A phenylalanine on a loop of the target, a bacterial thioesterase superfamily protein, lay against a cluster of hydrophobic side chains from the starting design, a helical minibinder of 93 residues.

Target sequence: MSETVQPPRNFDDANPEDGLGGALGIVRTLYMDAEKGRAAIECRAEMRMCHSGGVVQGGFVTGWIDAAMARAAMCATEFKQTPMSLEIKISFFRPAQPGLLKAEAWIERRGRSTMFLEGHLLDASGEVLAKGTSTVRMMPLIDMSKPRDKSVNG

Starting binder sequence: SVAQNFIKRIRDGKKLIKQLEEKIAKIKSGELKVSKDEAAKTEEDLEDYKPRLANAKHYFDIYITFLQNRLMKEAGMTEDEAEAYVKKLKAQL

Folding the sequences together gives this model.
């Protein structure tokens, strides 16, 4: 008996050994629109992410919206810059429960080195479960090879 | 290009981590004698660089998704052609 492992069609590799996409349960990037400064991801909410009673912990909701906001910021700069979060605020409107969810985000306002990002977490029916806002400083992506750049808190 | 910057960063990171792992192995076997401070610093550097490499790979995968979609929408590539193109980029790692 042999099984052929098929690579996924998207290139968001949720490699369990990396831990980043896998820990958050990010399934795929739905879109990145550089011109409009928007992005969306699909996320799988699982019971391991929940409090007792099956409600997703706010930290995961925050992480999903933040991941969508980061994609919006990076694609708008064609991946020449990366956001360093200065502030993230989340308003929780309705409980998130296990299942497929969508986080979408956009650049609300763009300055020279600062972006103001907004995003929603939505359920399968399109109901907005939470909203986020973030202020980020945009940093050059190409200089991330330095071993001890901890002064920037990024 | 953005792709080449990612590739260089990932390749350089892999090389550095391999060098740090080899140095640590030599320190633990006794083949290389260094101060306690240098041994601790070497371990600290490895722990710092591993998550940096993982993050670079993660953002490269996100960029590859962006590029693949752009190739299909703007360059008129089929899904198979765009997939083959980005596969060749990833093979440079």
């Amino acid at each position: 008996m042999s099984e052929t492992v098929q690579p996924p069609r998207n290139f968001d590799d949720a490699n369990p050994e990396d831990g980043l996409g896998g820990a958050l349960g990010i399934v795929r990037t739905l879109y990145m629109d550089a011109e409009k400064g928007r992005a969306a991801i699909e996320c799988r909410a699982e019971m391991r992410m929940c409090h007792s009673g099956g409600v997703v912990q706010g930290g995961f909701v925050t992480g999903w919206i933040d991941a969508a906001m980061a994609r919006a910021a990076m694609c708008a700069t064609e991946f020449k810059q990366t956001p360093m979060s200065l502030e993230i605020k989340i308003s929780f409107f309705r409980p998130a429960q296990p299942g497929l969810l969508k986080a979408e985000a956009w650049i609300e306002r763009r300055g020279r080195s600062t972006m103001f990002l907004e995003g929603h977490l939505l359920d399968a029916s399109g109901e907005v479960l939470a909203k986020g806002t973030s202020t980020v400083r945009m940093m050059p992506l190409i200089d991330m090879s330095k071993p001890r750049d901890k002064s920037v808190n990024g | 290009s953005v792709a080449q910057n990612f590739i260089k960063r990932i390749r350089d990171g892999k090389k550095l981590i391999k060098q740090l792992e080899e140095k640590i192995a030599k320190i633990k076997s006794g083949e290389l004698k260094v101060s306690k401070d240098e041994a601790a610093k070497t371990e600290e550097d490895l722990e710092d660089y591993k998550p940096r490499l993982a993050n670079a790979k993660h953002y490269f995968d996100i960029y590859i998704t962006f590029l693949q979609n752009r190739l299909m929408k703007e360059a008129g590539m089929t899904e198979d052609e765009a997939e083959a193109y980005v596969k060749k980029l990833k093979a440079q790692l």

That residue, target F79, met I62, Y63 and F66 on binder helix 2. Helix 1 lay along the target loop that includes L141 to S145, and helix 3 reached target R9. All structures and effects reported here were computed, not measured. Each trial mutated the best design so far, called the template, and was compared with it.

The L16→V/I64→L variant was built from the starting design and was predicted to be the stronger binder. Neither original residue had held a steady contact. V16 on helix 1 now lay against target K146 and P147, while L64 on helix 2 reached target F11. Added nonpolar contact may have helped, but the whole binder also shifted, and neither mutation could be credited alone. Both were carried forward.

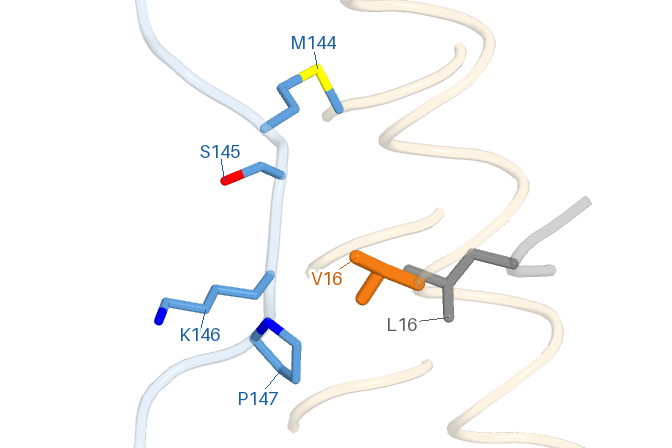
Binder L16→V, with the old side chain in gray, the new one in orange, and target M144, S145, K146 and P147 in blue. Dashes in these pictures mark polar contacts in a single prediction; a bond that most other predictions lack is treated as absent in the text.

The next trial considered A56→L, which raised the predicted affinity. The alanine on helix 2 had only grazed target M144, whereas leucine reached target I142, probably filling space beside this hydrophobic stretch of loop. Binder Y59 gained contact with target T82, and binder Y49 left target P147. L56 joined the template.

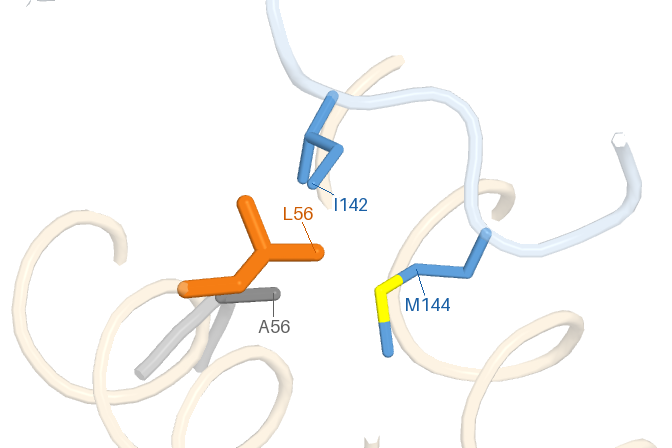
Binder A56→L beside target I142 and M144.

For Y49→H/E83→L, computed affinity was higher than the template's. On helix 2, histidine kept the tyrosine's contact with target M144 but hydrogen-bonded to the backbone of M144 instead of K146. On helix 3, a glutamate that had brushed target R9 became a leucine resting on target N10 and F11, a plausible fit for the aromatic ring. Binder Q68 also gained a hydrogen bond to the target backbone nearby. Both mutations were kept, their separate shares unknown.

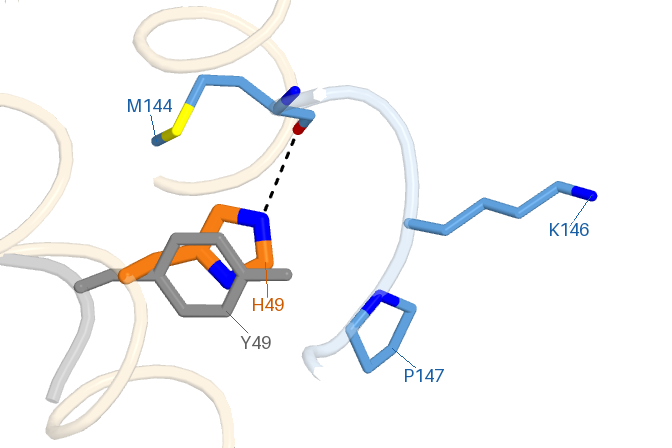
Binder Y49→H with target M144, K146 and P147.

After R9→K/D80→R, the modelled affinity was about the same, and the template stood. Binder R9 on helix 1 had touched target L141 and I142 and bonded to the I142 backbone; lysine lay against target D143 instead. On helix 3, arginine removed the salt bridge from D80 to target R9. The contacts did not explain why these losses cost so little.

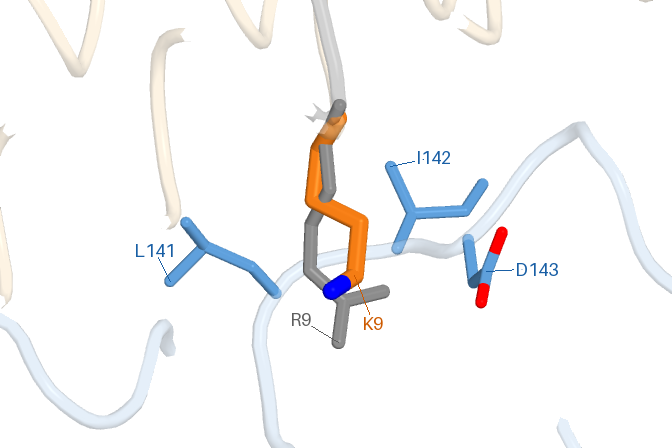
Binder R9→K near target L141, I142 and D143.

The R52→K/R70→M variant was predicted to bind neither more strongly nor more weakly, and was set aside. On helix 2, R52 had rested against target I142, M144 and R148. Lysine retained I142, with its charge close to the like charge of R148. Methionine gave up the salt bridge from binder R70 to target E78, suggesting that this pair was dispensable.

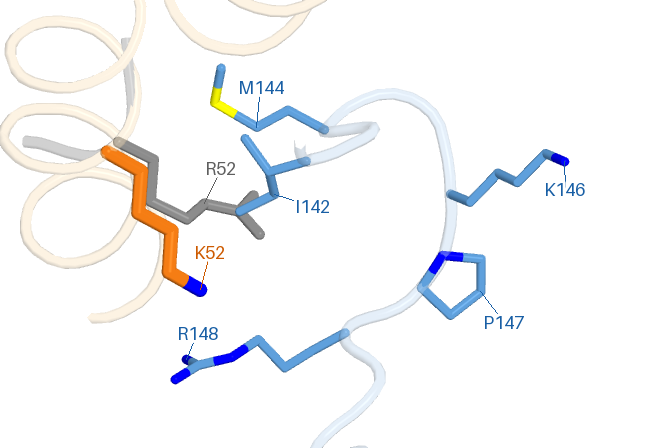
Binder R52→K with target I142, M144 and R148.

With H49→M/L56→K, predicted affinity was lowered sharply, and the pair was dropped. H49 had held target M144, and L56 had covered I142 and M144; neither replacement kept a steady contact. Binder R52 also came away from target I142. A charge facing hydrophobic side chains was a likely cause, although the loss of histidine could have contributed.

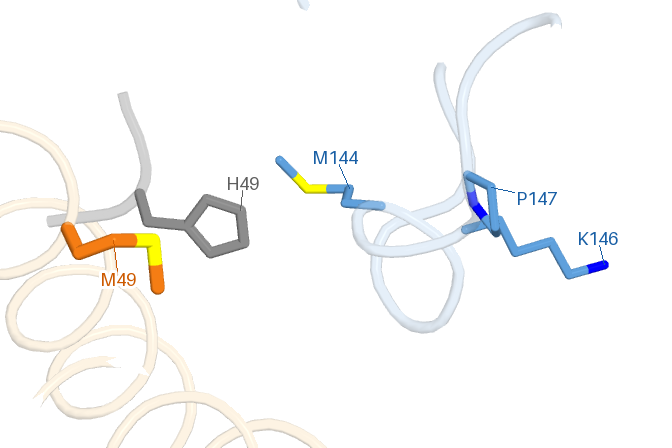
Binder H49→M beside target M144, K146 and P147.

For D12→Y/V86→M, computed affinity was far lower than the template's. Tyrosine on helix 1 removed a like-charge pairing with target D143 and touched M144 and S145, while methionine on helix 3 met target F11 as valine had. These contacts did not account for the drop. The larger side chains may have disturbed the binder's seating, since binder V2 lost target F79 and K80. Neither was kept.

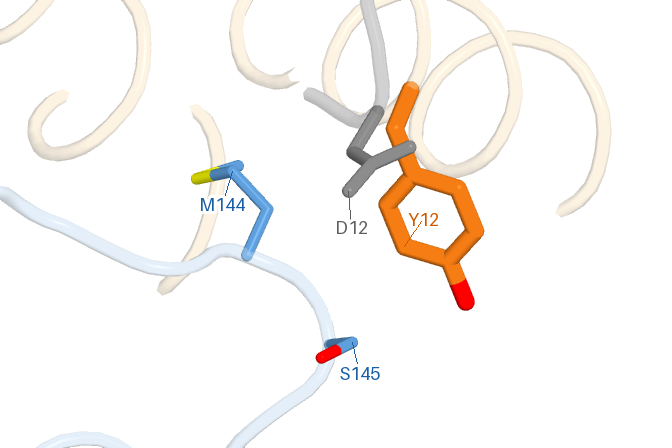
Binder D12→Y with target M144 and S145.

After D45→F/R70→A, both on helix 2, the expected affinity was lower, so the template was retained. Position 45 had no lasting target contact with either side chain. Alanine lost the salt bridge to target E78, but so had methionine without an evident penalty. The cost may therefore have come from the short alanine or from replacing an acid with a phenylalanine that found no partner.

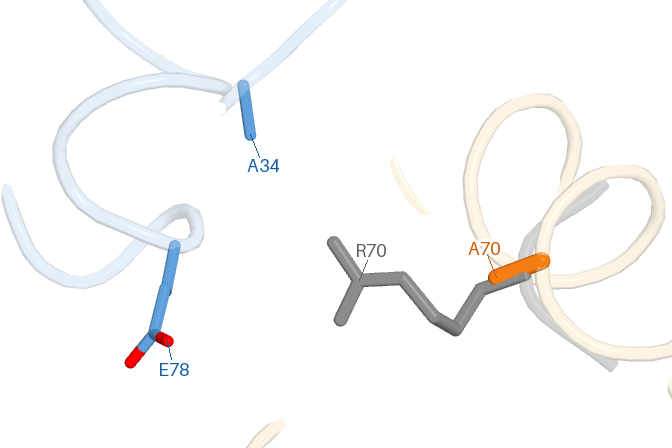
Binder R70→A near target A34 and E78.

The V2→L/F6→L variant was modelled as much the weaker binder and was discarded. On helix 1, L2 kept target F79 but lost K80. F6 had spanned target F79 and L141, whereas L6 scarcely reached L141. Binder R52 and L56 both lost target I142, despite new contacts between binder Y59 and target F79. The ring may have braced the two target loops, though its role was not isolated.

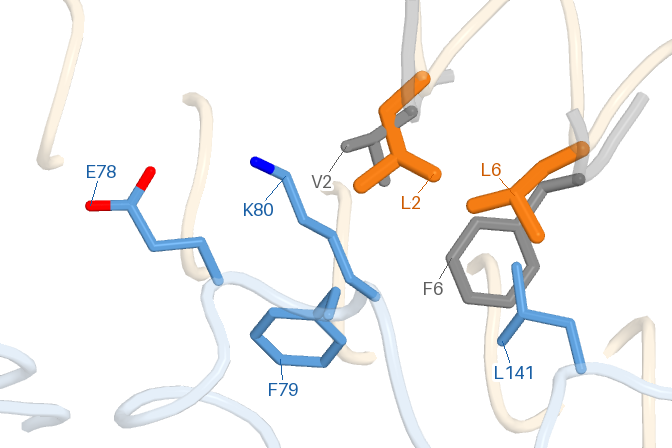
Binder V2→L/F6→L with target E78, F79, K80 and L141.

The next trial took L83→Y, which neither raised nor lowered the predicted affinity. Tyrosine stayed on target F11 and let go of N10, which binder T65 picked up. The position appeared to have room for a ring, but leucine remained in the template.

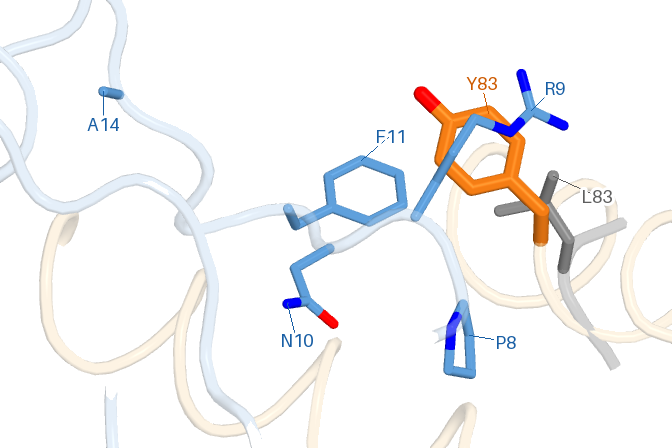
Binder L83→Y beside target R9, N10 and F11.

For R52→Y, computed affinity was far lower, and arginine was retained. Tyrosine touched target P147 in place of I142, M144 and R148, and binder F6 lost target F79. As the lysine variant had kept I142 and been tolerated, this position seemed to suit a long, flexible, positive side chain better than a rigid ring.

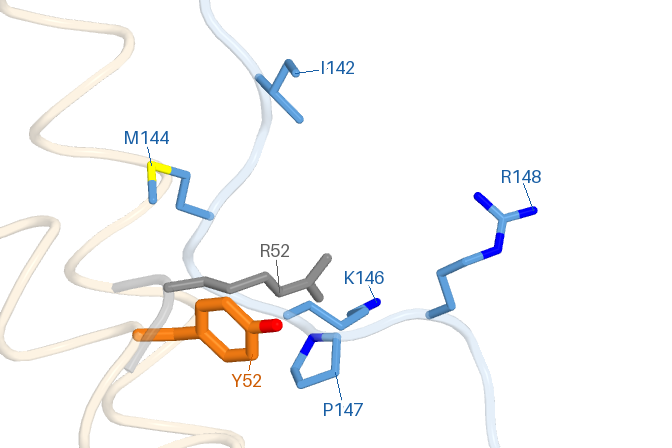
Binder R52→Y with target I142, M144, P147 and R148.

After L53→V/E79→F, the modelled affinity was much lower, and neither mutation was adopted. Locally, contact grew: valine on helix 2 settled against target M144, which leucine had only skimmed, and phenylalanine on helix 3 added target P8 to R9. However, binder L56 lost target I142. Valine's poorer helix propensity or the removal of an acid near target R9 might have been responsible.

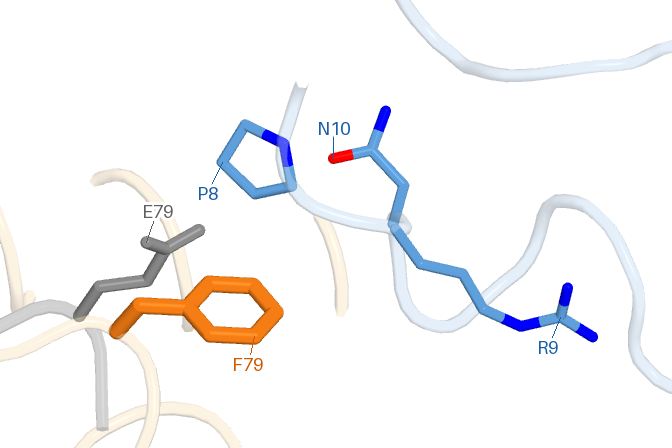
Binder E79→F near target P8, R9 and N10.

The D61→E/K90→E variant was predicted to be neither the stronger nor the weaker binder, and was not carried forward. Both positions, on helices 2 and 3, still touched target F11, although E61 approached the like charge of target D18 and binder L83 slipped off F11. This edge of the interface appeared tolerant of added negative charge.

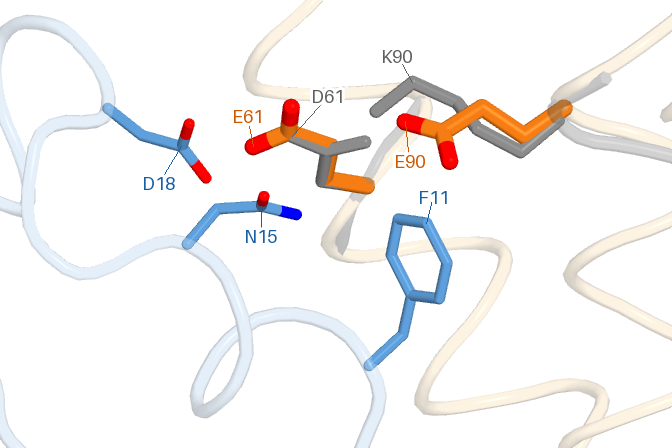
Binder D61→E/K90→E with target F11, N15 and D18.

With F66→Y, expected affinity was essentially unchanged, as was the template. On helix 2, tyrosine preserved the ring's contacts with target M32, A34, C75, E78 and F79 and added a hydrogen bond to E78. That bond may merely have repaid the cost of taking the hydroxyl out of water, or been offset by contacts lost elsewhere.

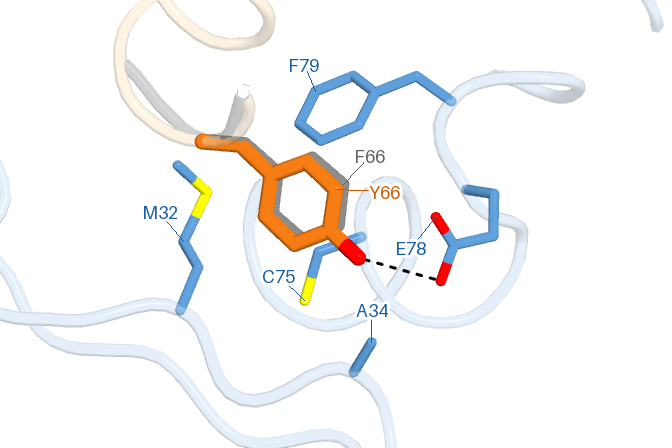
Binder F66→Y among target M32, A34, C75, E78 and F79.

For F6→Y/K87→Y, computed affinity was similar to the template's, and the pair was left out. Y6 still spanned target F79 and L141 and bonded to the F79 backbone, consistent with a preference for a ring there. On helix 3, where lysine had hardly reached target A14, Y87 met F11 and A14 and hydrogen-bonded to N15. The extra contacts brought no evident gain.

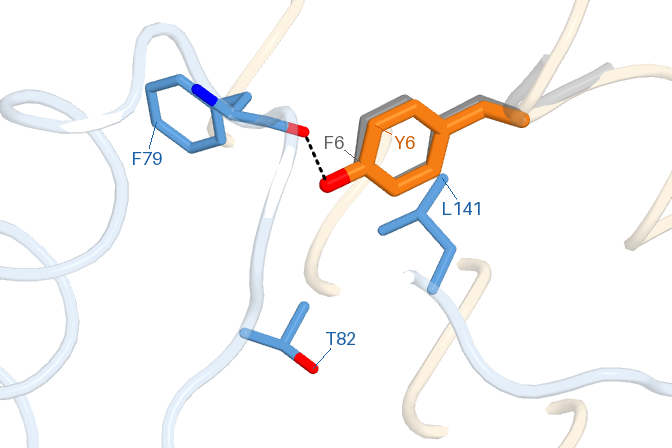
Binder F6→Y with target F79, T82 and L141.

After L83→F, the predicted affinity was about the same, so leucine stayed. Phenylalanine kept target F11 and exchanged N10 for R9. As with tyrosine, continued contact with F11 seemed to be enough.

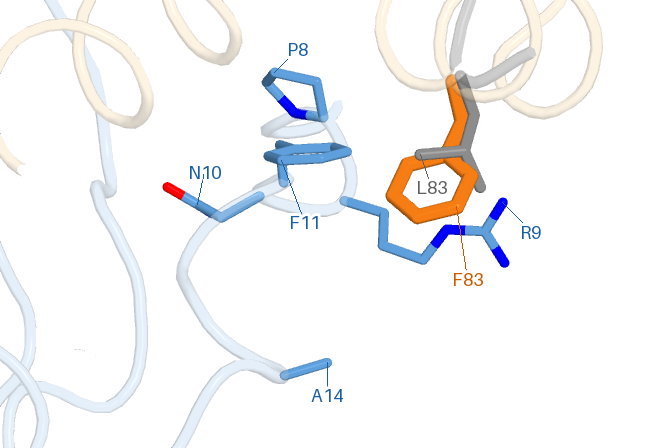
Binder L83→F beside target R9, N10 and F11.

The best design overall carried L16→V/Y49→H/A56→L/I64→L/E83→L. It was predicted to bind far better than the start, with a confidently modelled interface.

Final binder sequence: SVAQNFIKRIRDGKKVIKQLEEKIAKIKSGELKVSKDEAAKTEEDLEDHKPRLANLKHYFDIYLTFLQNRLMKEAGMTEDEALAYVKKLKAQL

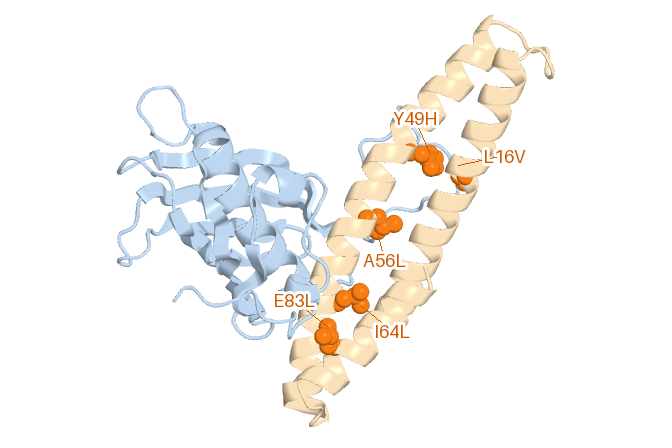
The whole final complex, with the target in pale blue, the binder in pale orange and the side chains that differ from the start as orange spheres.

The predictions favored a binder that covered three hydrophobic patches. At target I142 and M144, they preferred leucine at binder position 56, the only gain traced to a single mutation, with arginine or lysine at 52. Binder H49 sat alongside, though several variants lost its hydrogen bond without penalty. Around target F79, they favored aromatic rings at binder positions 6 and 66, next to I62 and Y63, which were never varied. At target F11, the favored designs had leucine at binder position 64 and leucine or an aromatic residue at 83.

The predictions argued against tyrosine at binder position 52. With the blame unresolved within each pair, they also disfavored H49→M/L56→K, V2→L/F6→L, D12→Y/V86→M, L53→V/E79→F and, less severely, D45→F/R70→A. Extra hydrogen bonds from tyrosines offered no net benefit, and most of the large predicted losses coincided with binder position 52 or 56 coming away from target I142.